Biochemist: The target is a DUF493 domain-containing protein from the Bacteroidota/Chlorobiota group: MKLKGKIKSNGIGKQAKDFNKEQVNYPITFNFKAMMDAHIDDDENKQSLAEAFNKFDIKHSYTDKKISSKGTYVSFTYKITIVSKQIMNEFYAHLKTVNGLKFAL

The starting antibody Fv, numbered sequentially along each chain, is: VH: EVQLQQPGPVLVKPGASVRMSCKASGYSLTIYFFNWVKQSHGKSLEWIGIISPILGLAKYNQKFKGKATLTVDTSSSTAYMELNSLTSEDSAVYYCTRTNVFLGTNTLLPYWGQGTSVTVSS VL: DVVLTQTPLSLPVNIGDQASISCKSTKSLLYEKDLYNLDWYLQKPGQSPQLLIYLVEWRFSGVPDRFSGSGSGTDFTLKISRVEAEDLGVYYCFQALFPPTFGSGTKLEIK

Where does it sit?

Structural biologist: Across the target's strands and a neighboring helix. VH meets target Ile28, Lys85, Tyr92 and Phe103, while VL covers Met35, Phe103, Leu105 and the stretch from Lys66 to Ser75. Every structure and binding effect here is a computed prediction, not a measurement.

Biochemist: Does phenylalanine in place of VL Leu97 weaken predicted binding?

Structural biologist: No, it looks unaffected. The pose shifts, but neither side chain at this CDR-L3 position holds a contact. The starting design remains the running best.

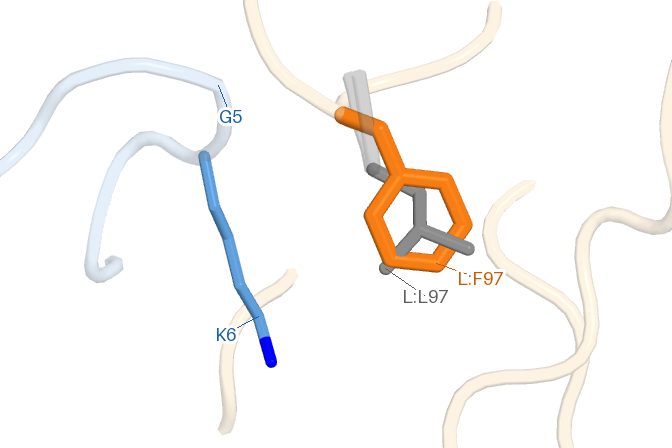
Phenylalanine in place of VL Leu97 near target Gly5 and Lys6, with the old side chain gray, the new orange and the target blue. Dashes in these pictures mark polar contacts in a single prediction; the text follows the consensus of the predictions, so the two can differ.

Biochemist: Take glutamate in place of VH Ile54, serine in place of VH Thr105 and isoleucine in place of VH Leu108. Predicted improvement or regression?

Structural biologist: Neither, so the start stays. VH Glu54 reaches target Ile7, VH Ser105 grazes Phe103, and VH Ile108 meets that ring as leucine did. VH Phe102 also finds target Leu105, without net benefit.

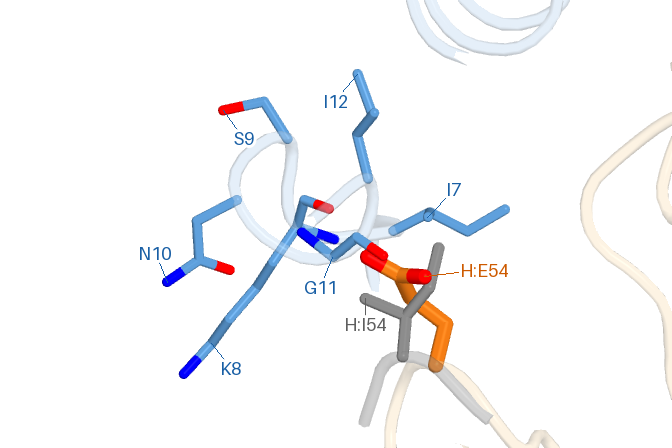
Glutamate in place of VH Ile54, beside target Ile7 through Ile12.

Biochemist: With valine in place of both VH Ser28 and VH Ile54, and tyrosine in place of VL Arg59, is modelled binding tighter, looser or the same?

Structural biologist: About the same, so none is kept. VH position 28 trades target Lys85 for glancing contacts, and VH position 54 stays unengaged. Removing the arginine's positive charge near target Lys66 ought to help, yet the combination gains nothing.

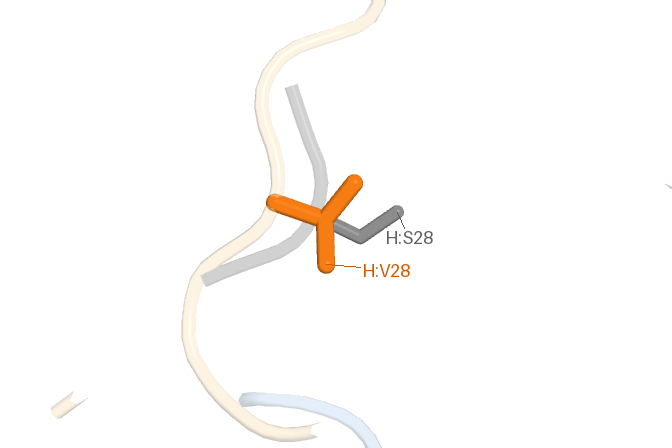
Valine in place of VH Ser28, with no target residue close enough to draw.

Biochemist: Is serine in place of VH Leu55 expected to weaken binding?

Structural biologist: Yes, and it is dropped. This CDR-H2 leucine has no lasting contact, whereas serine hydrogen-bonds to target Glu22 in a different pose. That bond alone doesn't explain the decline.

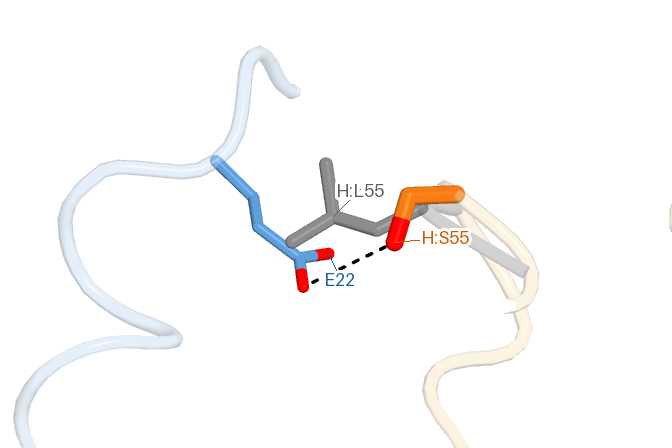
Serine in place of VH Leu55, with target Glu22.

Biochemist: Is isoleucine in place of VL Pro100 a predicted step forward or back?

Structural biologist: Neither. Both residues in CDR-L3 stay clear of steady contact. A shift brings VH Leu29 against target Tyr92, but the running best is unchanged.

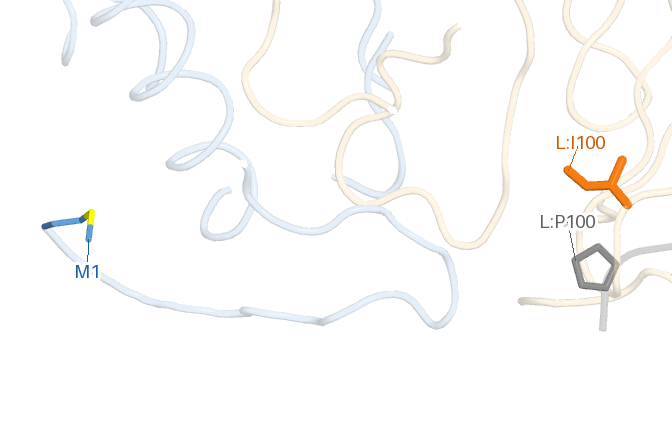
Isoleucine in place of VL Pro100, near target Met1.

Biochemist: Your verdict on modelled binding with proline in place of VH Thr105?

Structural biologist: Tighter, making this the running best. Threonine has no stable partner, but proline rests on target Phe103. The Fv adopts a different pose, with VH Phe102 nestled among hydrophobic target residues. Proline restricts the backbone, so it may hold CDR-H3 in a shape that fits.

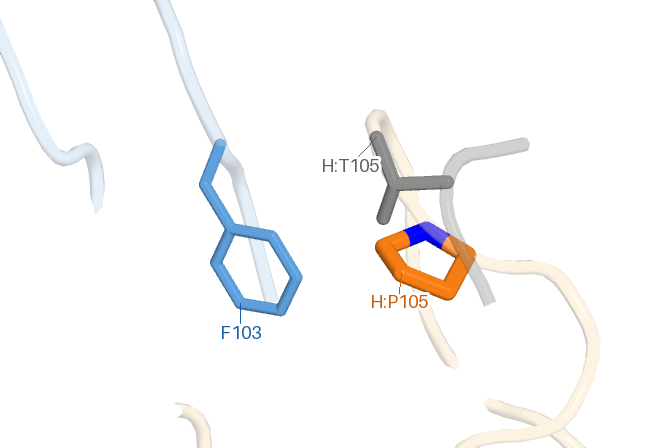
Proline in place of VH Thr105, with target Phe103.

Biochemist: Do isoleucine in place of VH Pro105, tyrosine in place of VL Asp34 and methionine in place of VL Phe60 weaken predicted binding?

Structural biologist: Yes, greatly, so the proline design stands. All three still touch the target, but VL position 34 loses its hydrogen bond to target Thr72, and VH Phe102 slips off target Phe30, Phe32 and Met88. Losing proline's rigidity could contribute, though the mutations can't be separated.

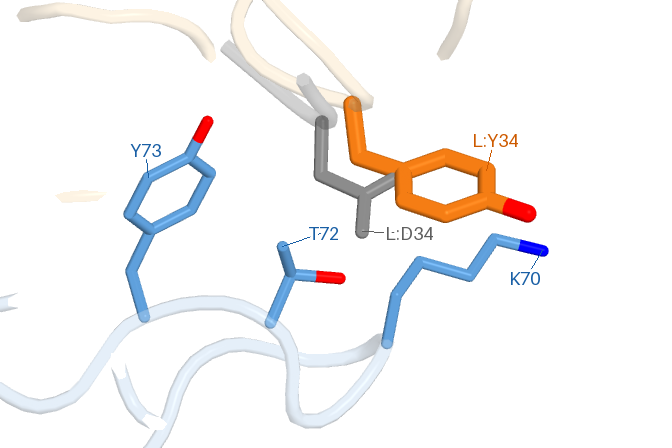
Tyrosine in place of VL Asp34, with target Lys70, Thr72 and Tyr73.

Biochemist: Is glutamine in place of VL Trp58 a predicted improvement or regression?

Structural biologist: A large regression, and it is discarded. In CDR-L2, tryptophan spans target Met35, Lys66, Ser68 and Ser75. Glutamine keeps only Met35 and adds a hydrogen bond to target Lys33, apparently poor compensation for the broad ring.

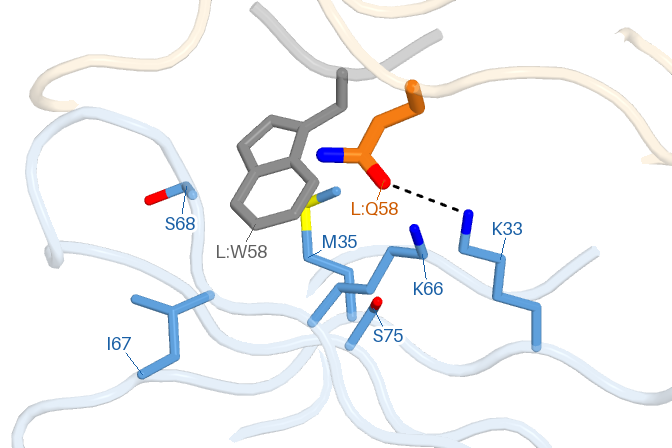
Glutamine in place of VL Trp58, with target Lys33, Met35, Lys66, Ser68 and Ser75.

Biochemist: What about asparagine in place of VH Thr30, with aspartate in place of both VH Phe102 and VH Pro105: tighter, looser or the same?

Structural biologist: Far looser in the prediction, so we keep none. VH Phe102 fills a pocket of target Phe30, Phe32, Met88, Phe91, Tyr92, Leu95 and Leu105, and pairs its backbone with Ala104. Aspartate loses all this, plausibly because burying charge there is costly. In the altered pose, VH Asp105 also leaves target Phe103, and VH Asn30 swaps packing on Met88 and Tyr92 for a hydrogen bond to Asn89.

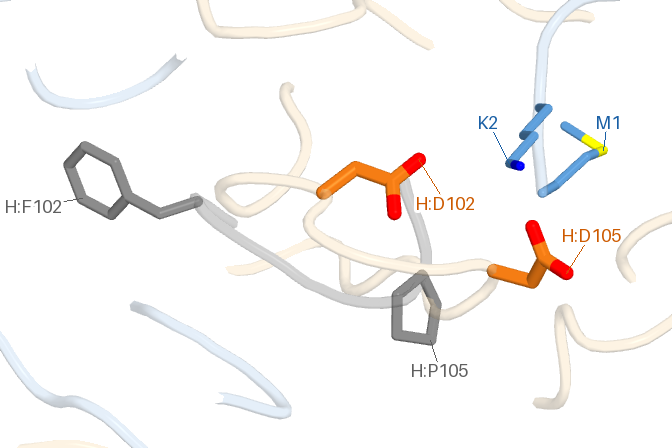
Aspartate in place of VH Phe102 and VH Pro105, with target Met1 and Lys2.

Biochemist: Should methionine in place of VL Glu57 weaken binding?

Structural biologist: Yes, severely, by the prediction, and it is set aside. Glutamate lies against target Ser68 and hydrogen-bonds to both the backbone and side chain of Ser69. Methionine has no carboxylate to do that, and no reliable pose emerges.

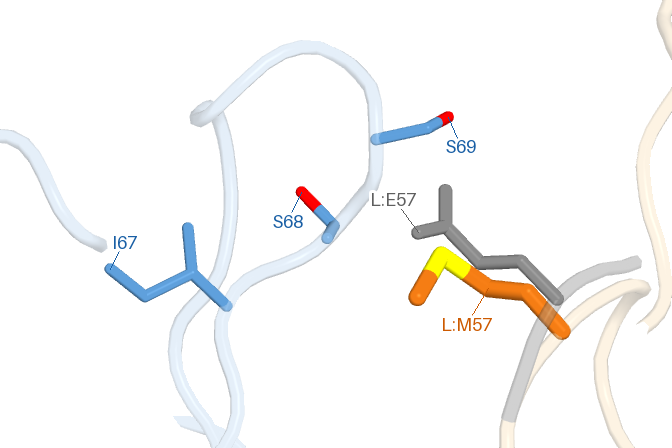
Methionine in place of VL Glu57, with target Ile67, Ser68 and Ser69.

Biochemist: Consider tyrosine in place of VH Leu29, valine in place of VH Asn100 and phenylalanine in place of VL Leu35. Improvement or regression?

Structural biologist: A predicted regression, leaving the running best alone. VL Phe35 adds target Phe103 to its contacts with Met35 and Tyr73, but VL Phe60 loses target Leu105. VH Tyr29 gives up leucine's faint contacts, and VH Val100 only brushes target Leu105, as asparagine does. No single culprit is clear.

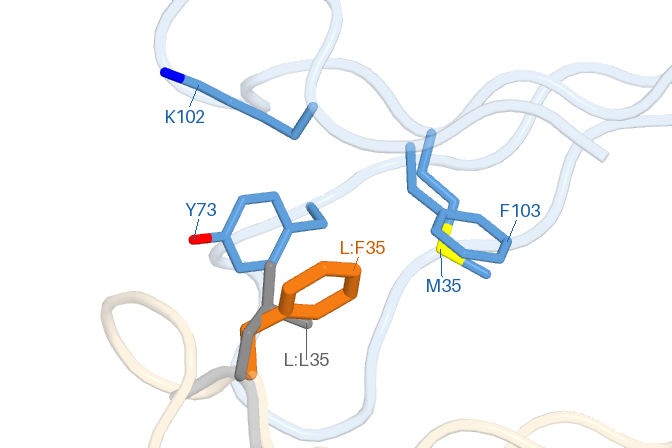
Phenylalanine in place of VL Leu35, with target Met35, Tyr73, Lys102 and Phe103.

Biochemist: Your verdict on alanine in place of VH Ser28, histidine in place of VH Leu29 and aspartate in place of VL Glu57?

Structural biologist: Modelled binding is much looser, so none carries forward. VH Ala28 makes only light contact, and VH His29 gains target Phe30 and Met88. However, VL Asp57 keeps just the side-chain bond to target Ser69, while VL Tyr54 and VL Phe60 leave Leu105. Aspartate may be too short, though it isn't tested alone.

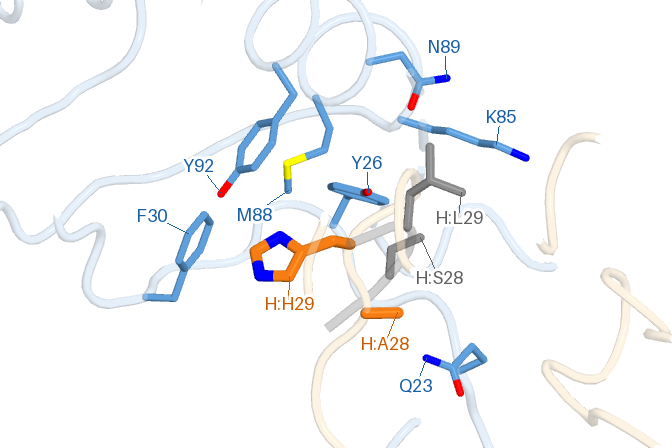
Alanine in place of VH Ser28 and histidine in place of VH Leu29, with target Tyr26, Phe30 and Met88.

Biochemist: Do phenylalanine in place of VH Leu108, lysine in place of VL Glu32 and aspartate in place of VL Tyr54 weaken predicted binding?

Structural biologist: Yes, sharply, and they are dropped. Without a trustworthy pose, I can only infer why. Lysine turns a salt bridge with target Lys102 into possible repulsion, aspartate removes a framework ring from target Phe103 and Leu105, and phenylalanine may crowd Leu105.

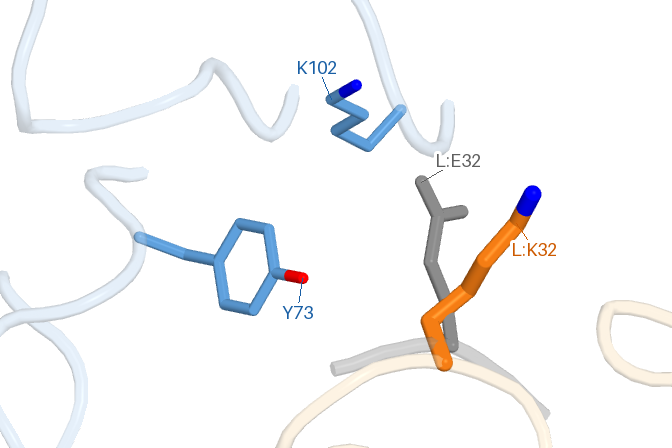
Lysine in place of VL Glu32, with target Tyr73 and Lys102.

Biochemist: Are serine in place of VH Thr30, phenylalanine in place of VH Tyr32 and methionine in place of VL Leu35 a predicted gain or loss?

Structural biologist: A gain, and all three join the running best. VH position 30 moves from target Met88 and Tyr92 to Phe19, VH Phe32 newly grazes Tyr92, and VL Met35 preserves leucine's contacts. These changes don't reveal which mutation helps. The VL Glu32 salt bridge disappears, so it seems dispensable.

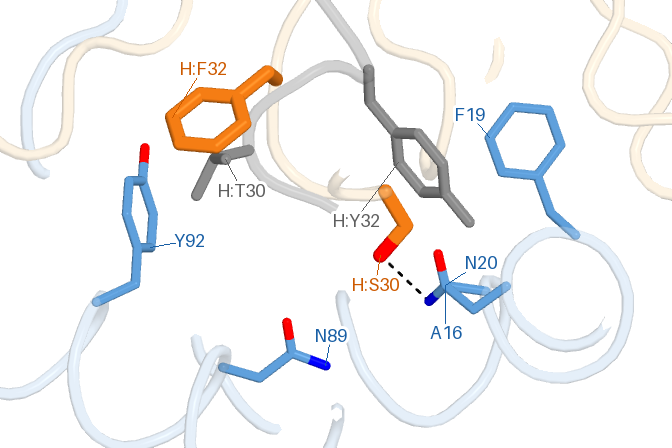
Serine in place of VH Thr30 and phenylalanine in place of VH Tyr32, with target Phe19, Asn89 and Tyr92.

Biochemist: And glycine in place of VH Ser28: tighter, looser or the same?

Structural biologist: Predicted tighter, so it is kept. Serine only skims target Tyr26, whereas glycine's backbone hydrogen-bonds to Glu22. VH Leu29 also settles against target Glu22, and VH Asn100 against Leu105. Lacking a side chain probably lets CDR-H1 bend toward the glutamate.

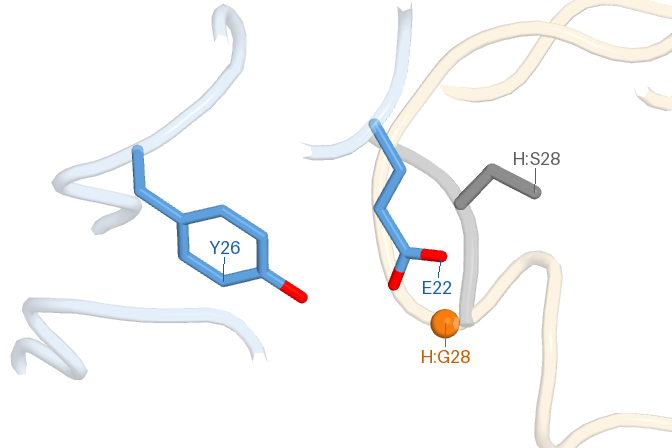
Glycine in place of VH Ser28, with target Glu22 and Tyr26.

Biochemist: Which design is best overall?

Structural biologist: That one, with VH Gly28, Ser30, Phe32 and Pro105, plus VL Met35. Its interface is confidently modelled, and its predicted binding far exceeds the start's: VH: EVQLQQPGPVLVKPGASVRMSCKASGYGLSIFFFNWVKQSHGKSLEWIGIISPILGLAKYNQKFKGKATLTVDTSSSTAYMELNSLTSEDSAVYYCTRTNVFLGPNTLLPYWGQGTSVTVSS VL: DVVLTQTPLSLPVNIGDQASISCKSTKSLLYEKDMYNLDWYLQKPGQSPQLLIYLVEWRFSGVPDRFSGSGSGTDFTLKISRVEAEDLGVYYCFQALFPPTFGSGTKLEIK

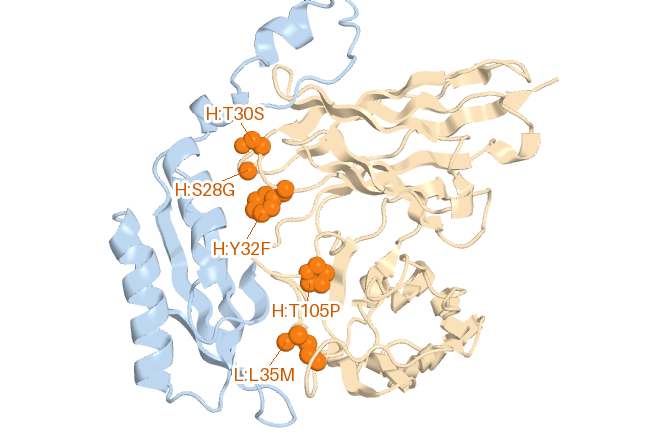
The final complex, target pale blue and binder pale orange, with side chains that differ from the start as orange spheres.

Biochemist: So what does this target want?

Structural biologist: The predictions favor an aromatic ring at VH 102 in the hydrophobic pocket, backbone pairing from VH 102 and 103 to target Ala104, and proline at VH 105 against target Phe103. Glycine suits VH 28, where the backbone of VH 28 through 30 hydrogen-bonds to target Glu22.

On VL, they favor tryptophan at 58 and glutamate at 57, along with Asp34 facing target Lys70 and Thr72, a flexible hydrophobic residue at 35, and rings at 54 and 60 covering target Leu105. Support is firmest for VH Gly28, VH Pro105, VL Glu57 and VL Trp58, each isolated by a single mutation. Avoid charge on the hydrophobic surfaces, shrinking VL Trp58 or disrupting the bonds to target Ser69. An added hydrogen bond alone is no promise of better predicted binding.